A proline sat in a loop at the binding site of the target, a DNA-binding NtrC family response regulator, with a lysine on one side and a phenylalanine on the other. Beside this loop ran a helix bearing a strip of nonpolar side chains, with an aspartate near each end. The starting design was a helical minibinder of 93 residues. All structures here were computed, and every outcome reflects a prediction about the interface rather than a measured affinity.

Target sequence: MELMRLVIVEDDVAIRNLLADVLKQKGGTIVGTANNLLDGMALVKETPCDCAVVDIDLAGDQALPLIELLEELSIPFVPITGLTLANIDSPRIRAMPLLIKPFDSHDLLDAIARACQMPPNAASS

Starting binder: DEEDETRRSLLKLILKLFEVDDEEIVEEAFSELFRAILKNPEVAKEVLDAYKEKFGKDPREELYKKYKDSKMGRKFLQLFNLALDKYGDKDEQ

A model of the two together, with the target as the first chain:
């Protein structure tokens, strides 16, 4: 995870800060954080990063527009959620390799490694 | 001493979370437990380990079983996992 530039989009301040702290301890660099959908979209457009950790439920808005933007920009990402699968409206998001809260740091690091090892273009050709 | 009072307080909060179902009391107890973990993480780890040794049950697993099905519970379980990982990974360095 060393030298990896990470973005975090998460609306809960305590979870967002702890995510940042854990990822920094594991060698990542947090280049930006956002607490809502619109700020998250602006952040990923303006800030070069290697991977994004994105909560799909941002203050009641599901983050499909942010996910679509990350895919458009070819930025690897890890979708995380506190929702159950039944409460996720988008079948596309429901089919993703979601990290469902509560997860631990090993789960998070594994998900980041998988996202960064599978370039977005390989799935869509 | 101060560490002994902290150990007793942490244990009481954990036991309270197993016994109480009132949502407002549960939320307060989780908030107190979370703050205690951040303030005294090594002592918190000791209490969790001692509980597991004495009772044969991992308190993190028991809290997960009880609270995983509510949004409030999943939020606090997530906070506990990250807080303990932040302060408990010194052995990985």
């Amino acid at each position: 995870m060393e030298l990896m530039r990470l973005v975090i989009v998460e609306d809960d301040v305590a979870i967002r800060n702890l995510l940042a702290d854990v990822l920094k301890q594991k060698g990542g660099t947090i280049v930006g954080t956002a607490n809502n959908l619109l700020d998250g979209m602006a952040l990923v457009k303006e800030t070069p990063c290697d991977c994004a950790v994105v909560d799909i439920d941002l203050a009641g808005d599901q983050a499909l527009p942010l996910i679509e933007l990350l895919e458009e920009l070819s930025i690897p990402f890890v979708p995380i959620t506190g929702l159950t699968l039944a409460n996720i409206d988008s079948p596309r998001i429901r089919a993703m390799p979601l990290l469902i809260k509560p997860f631990d740091s090993h789960d998070l690091l594994d998900a980041i490694a998988r996202a960064c090892q599978m370039p977005p273009n390989a799935a869509s050709s | 001493d101060e560490e002994d009072e902290t150990r007793r307080s942490l244990l009481k909060l954990i036991l309270k979370l197993f016994e109480v179902d009132d949502e407002e009391i549960v939320e307060e107890a989780f908030s107190e437990l979370f703050r205690a973990i951040l303030k005294n993480p090594e002592v918190a780890k000791e209490v969790l380990d001692a509980y597991k040794e004495k009772f044969g049950k991992d308190p993190r697993e028991e809290l997960y079983k009880k609270y995983k099905d509510s949004k409030m519970g999943r939020k606090f379980l997530q906070l506990f996992n990250l807080a303990l990982d932040k302060y408990g990974d010194k052995d990985e360095q």

In the starting model, the binder's fifth helix made most of the contacts. Its L77, Q78 and N81 faced the target loop around P102 and F103, while its L79 and L82 lay along the target helix that carries A14, I15, L18 and L19. All mutations were in the binder, and each design was built on the running best, initially the starting sequence.

The first design combined R74M and L82I. The binder's R74 had donated a hydrogen bond to the backbone of target G82, and its L82 had rested against target L18 and L19. The pair was strongly disfavored by the calculation, which could no longer place the binder reliably. Methionine cannot replace arginine's hydrogen bond, and isoleucine branches closer to the backbone than leucine, so either change could have spoiled the fit. The starting design remained the running best.

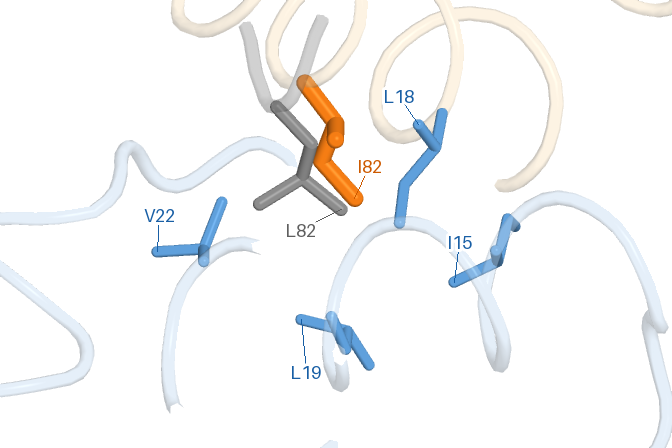
L82I is shown with the old side chain in gray, the new one in orange and target I15, L18, L19 and V22 in blue. Each close-up shows one of several predicted models, with close polar atoms joined by dashes; the text goes by what most predictions agree on, which may be fewer bonds.

E62P changed a glutamate in the binder's fourth helix that had no lasting contact with the target. This design was a better predicted binder and became the running best. The proline made no lasting contact either, but the interface shifted elsewhere. Binder F34 moved from target L18 to D12 and A14, binder L38 reached target A14, and binder D89 lost its salt bridge to target K26. Proline restricts the backbone and may have altered how the helices sat together, although the contacts did not directly explain the gain.

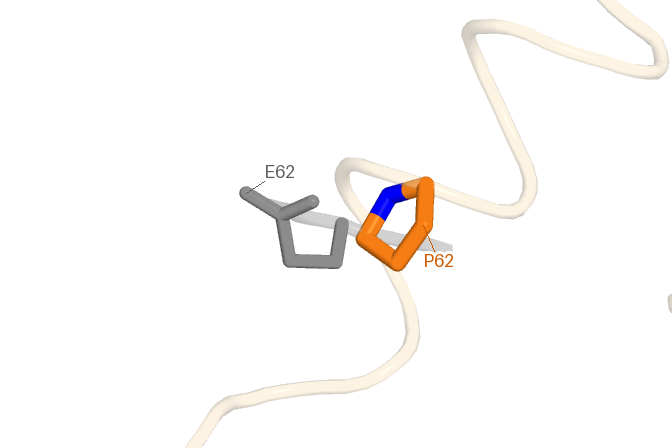
E62P is shown with no target residue close enough to be drawn.

L77A shortened a binder leucine that had leaned on target P102. The result was a large predicted loss, and the leucine stayed. No dependable bound arrangement emerged. A proline ring offers a nonpolar surface, and alanine's methyl group was probably too short to cover it.

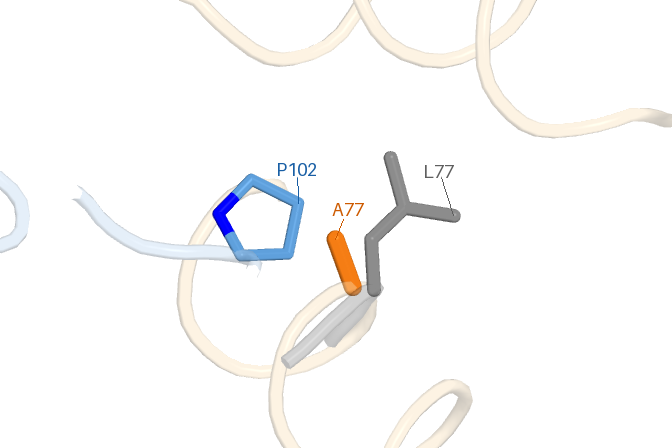
L77A is shown beside target P102.

In the binder's second helix, L38F replaced a leucine that touched target V13 and A14. The calculation favored it, and it joined E62P in the running best. The phenylalanine met the same target residues, while the fifth helix gained contacts: binder N81 with target F103, binder L82 with target I15, and binder D85 with target V22. Binder L79 lost touch with target I15. The broader ring may have covered this end of the target helix more fully and adjusted the seating of the whole binder.

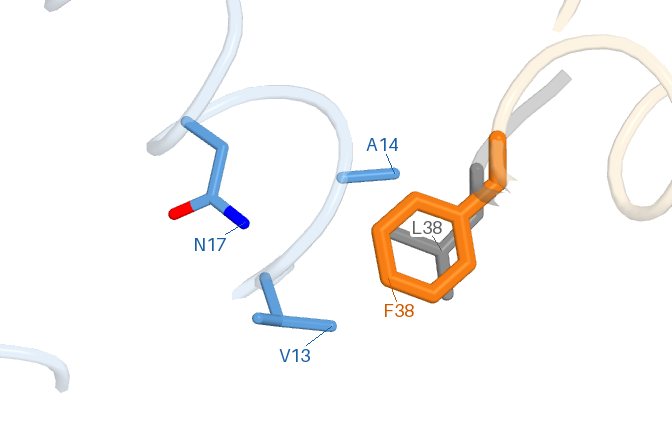
L38F is shown with target V13, A14 and N17.

Q78L altered a residue with two roles. The binder's glutamine had nestled among target I15, K101, P102 and F103, and had also formed a hydrogen bond to the F103 backbone. The mutation was expected to hurt and was not kept. Leucine touched all the same neighbors but lost the hydrogen bond. A backbone polar group is costly to bury without a partner, which may explain why a more hydrophobic side chain did not suit this spot.

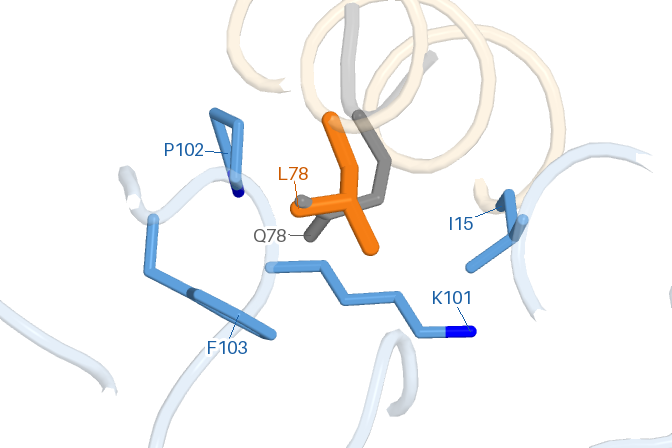
Q78L is shown among target I15, K101, P102 and F103.

Q78S put a small polar residue in place of the same glutamine, between target I15 and the loop. Here the predicted loss was large, and glutamine was again retained. Serine preserved the hydrogen bond to the target's F103 backbone but gave up the surrounding packing. Taken together, the two substitutions suggested that glutamine supplied both the length to fill the space and a polar tip to satisfy the backbone, and that neither was enough alone.

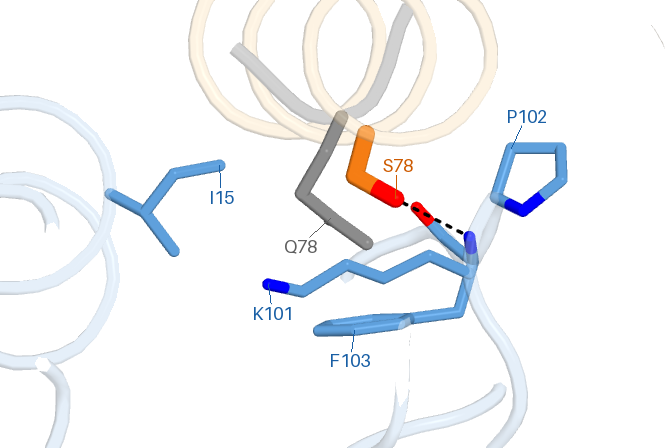
Q78S is shown among target I15, K101, P102 and F103.

D89N removed the charge from a binder loop residue that had no persistent target partner in the running best. The prediction was essentially unchanged, so the aspartate stayed. Asparagine found no partner either, and binder N81 lost its packing against target F103 at no evident cost. The charge at position 89 seemed to matter little.

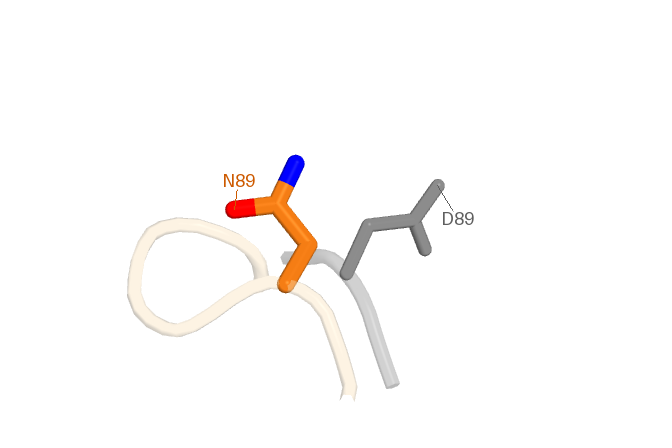
D89N is shown with no target residue near enough to appear.

The next design paired L77F with N81H. Binder L77 had covered target P102, while binder N81 had lain against target F103 and hydrogen-bonded to its backbone. This was a far poorer predicted binder, and neither mutation was carried forward. Its position on the target was too uncertain for contacts to be assigned. Two bulky rings one helical turn apart might have crowded the loop, or histidine might have missed the backbone bond, but their effects could not be separated.

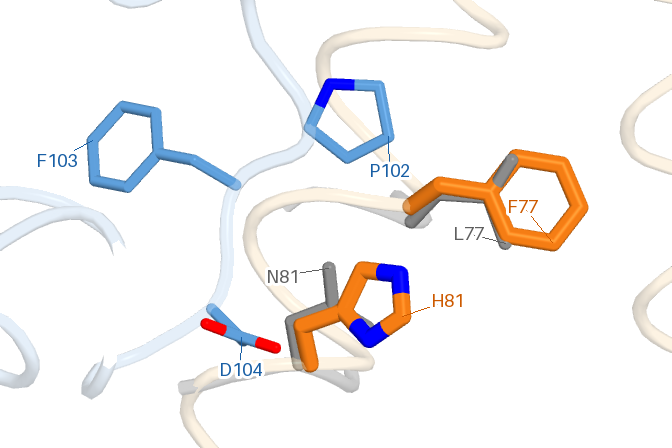
N81H and L77F are shown with target P102, F103 and D104.

F34Y and D85E were also made together. Binder F34 had touched target A14, and binder D85 had contacted target V22 and formed hydrogen bonds to both the backbone and side chain of target S105. The calculation disfavored the pair, leaving the running best as it was. Tyrosine added a hydrogen bond to target D12. Glutamate kept the bond to the S105 side chain, but lost the backbone bond and the V22 contact and approached the negative charge of target D104. The longer acid may have overshot its site, although a cost from the tyrosine could not be excluded.

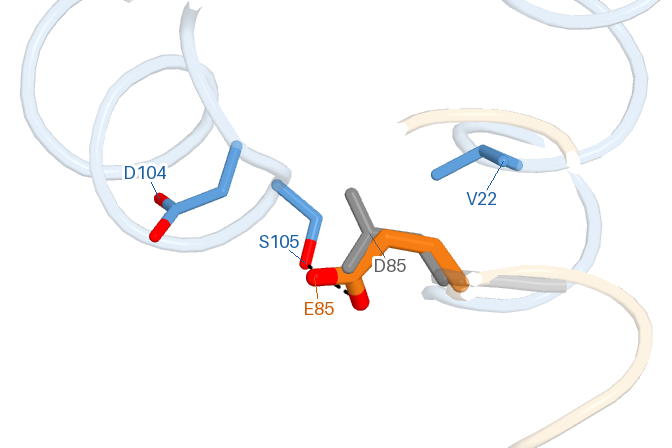
D85E is shown with target V22, D104 and S105.

K75R exchanged one positive side chain for another where the binder's lysine had lain against target D12 and formed a salt bridge with it. Predicted binding stayed about level, and the mutation was not adopted. Arginine made the same salt bridge, so its larger charged group apparently added nothing useful.

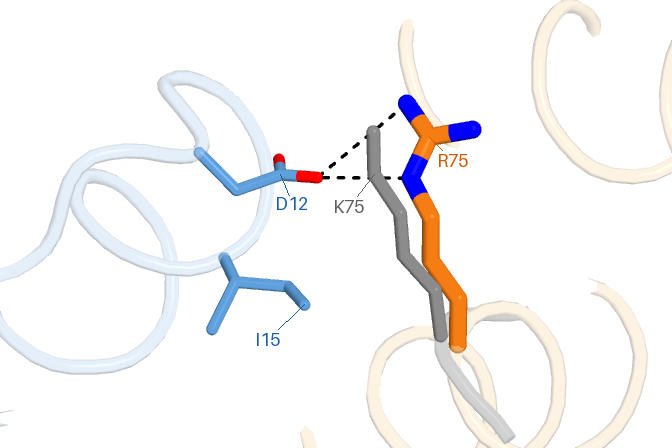
K75R is shown with target D12 and I15.

Another design combined the reversion F38L with K86Q. Binder F38 had covered target V13 and A14, and binder K86 had formed a salt bridge with target D21 and a backbone hydrogen bond to target Q25. A large predicted loss followed, so both residues were retained. Of the phenylalanine's partners, leucine reached only A14. Glutamine still touched D21 and hydrogen-bonded to Q25, but could not form the salt bridge. Undoing the earlier gain at position 38 probably contributed, and the lost charge pair may have added to the cost.

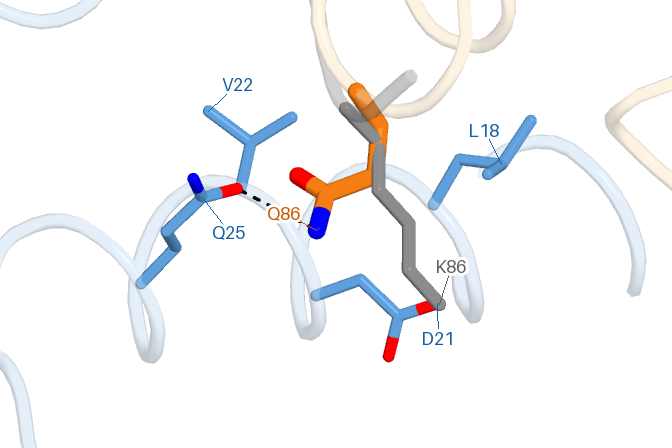
K86Q is shown with target L18, D21, V22 and Q25.

Y64K and L77F changed two binder residues that both rested on target P102. The combination was expected to hurt greatly and was set aside. Both new side chains still touched the proline, so the contacts alone did not explain the result. Lysine may have been a poor substitute for a flat ring, or phenylalanine may have fitted less snugly than leucine. L77F had now appeared in two strongly disfavored designs, but in neither was it tested alone.

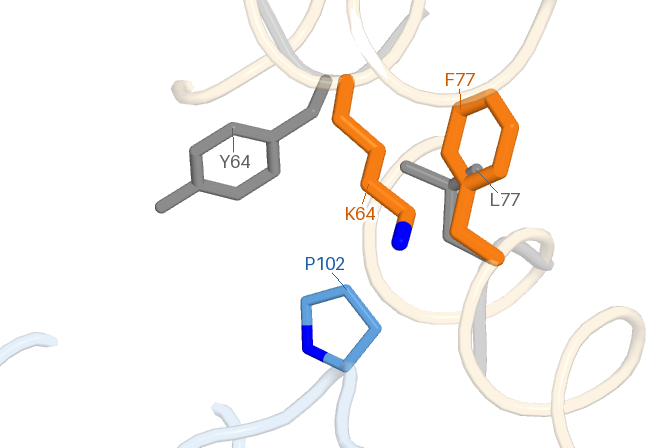
Y64K and L77F are shown around target P102.

F34H and K75Q replaced the binder phenylalanine next to target A14 and the binder lysine paired with target D12. Together they gave a predicted gain and entered the running best. Histidine now formed a hydrogen bond to D12, while glutamine settled against target I15 and K101 and hydrogen-bonded to K101. Binder R74 lost its hydrogen bond to target G82 but stayed in contact with it. One reading is that histidine took over as the aspartate's partner, while a neutral residue at 75 could approach the target's lysine without repulsion. Neither mutation could be credited alone.

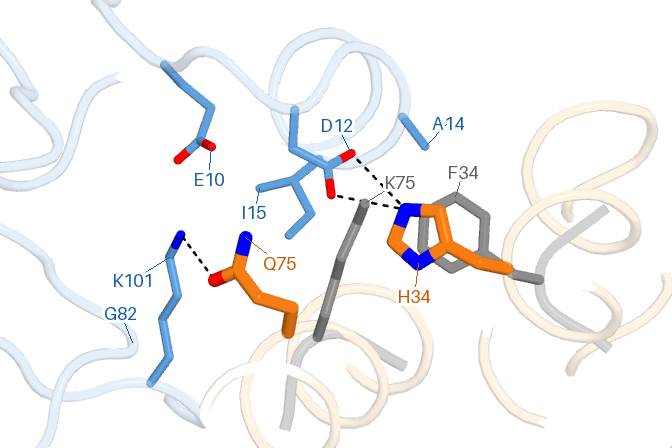
K75Q and F34H are shown with target residues including D12, A14, I15 and K101.

Q75Y then replaced the new glutamine, which had touched target I15 and hydrogen-bonded to target K101. The design was a poorer predicted binder, so glutamine stayed. Tyrosine lay against target D12, I15 and K101 without the hydrogen bond. Lysine, arginine and glutamine had each found a polar partner from this position, suggesting that ring contact alone was a poor trade between two charged target residues.

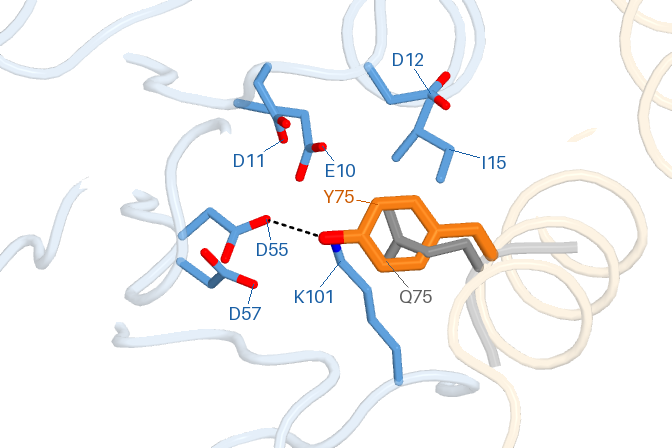
Q75Y is shown with target residues including D12, I15 and K101.

K71E reversed the charge of a binder lysine that had formed a salt bridge with target D57. The calculation was largely indifferent, and the running best kept its lysine. Glutamate lost the bridge and rested against target L83 instead. The new contact may have compensated, or the bridge may have been worth little, as is common for charge pairs exposed to water.

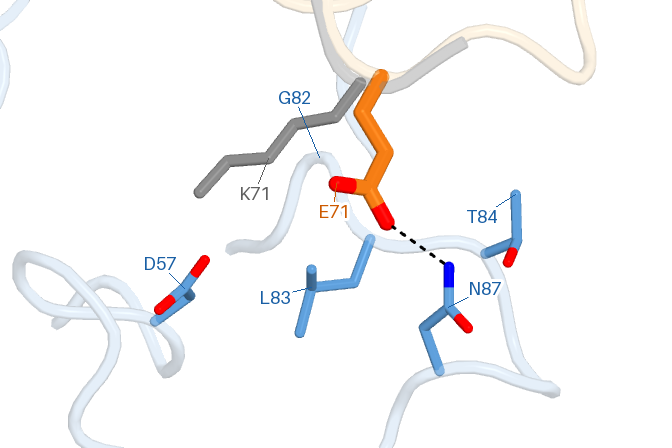
K71E is shown with target D57, G82, L83, T84 and N87.

Y64F removed the hydroxyl from the binder tyrosine that lay on target P102. It made no appreciable difference to predicted binding and was not carried forward. Phenylalanine maintained the proline contact, which suggested that the ring was the useful part of this side chain.

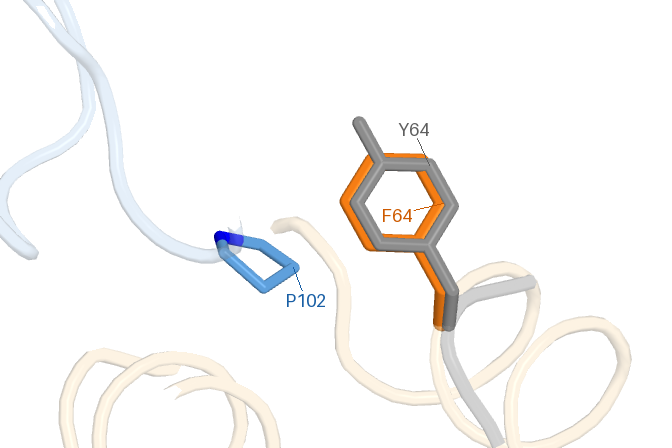
Y64F is shown beside target P102.

The best design overall carried F34H, L38F, E62P and K75Q. It was a far better predicted binder than the starting design, and its interface was modelled with confidence.

Final binder: DEEDETRRSLLKLILKLFEVDDEEIVEEAFSELHRAIFKNPEVAKEVLDAYKEKFGKDPREPLYKKYKDSKMGRQFLQLFNLALDKYGDKDEQ

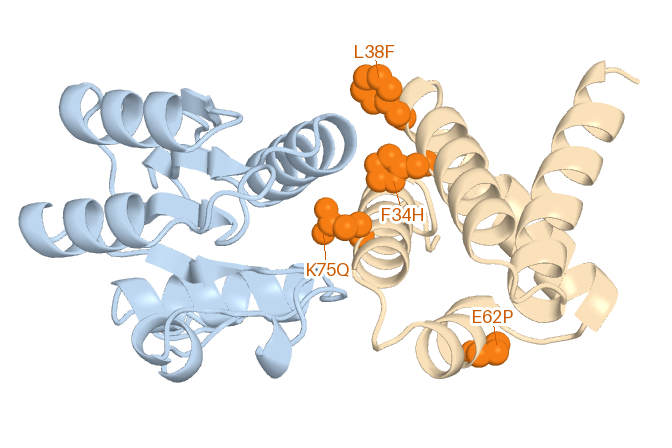
The final complex is shown with the target in pale blue, the binder in pale orange and the side chains that differ from the start as orange spheres.

Against this target, the predictions favored a binder that covered the loop's P102 and satisfied the backbone beside it. The clearest preferences were for binder L77 on the proline and binder Q78, which combined packing with a hydrogen bond to target F103. Either tyrosine or phenylalanine served at binder position 64. The favored designs also kept binder N81 and D85 as short polar partners for target F103 and S105, although these were changed only alongside other mutations.

Along the target helix, the predictions favored phenylalanine over leucine at binder position 38. The best design retained binder L79 and L82 on the nonpolar strip and binder K86 opposite target D21, none of them tested alone. Near target D12 and K101, the preferred combination was the hydrogen-bonding binder pair H34 and Q75, and binder P62 was expected to help from outside the interface. Charge at binder positions 71 and 89 mattered little. The calculations argued against shrinking binder residues 77 or 78 and against trading the hydrogen bonds at 75 or 78 for nonpolar contact. With less certainty, they also argued against adding bulk at 77 or extending the acid at 85 toward the target's D104.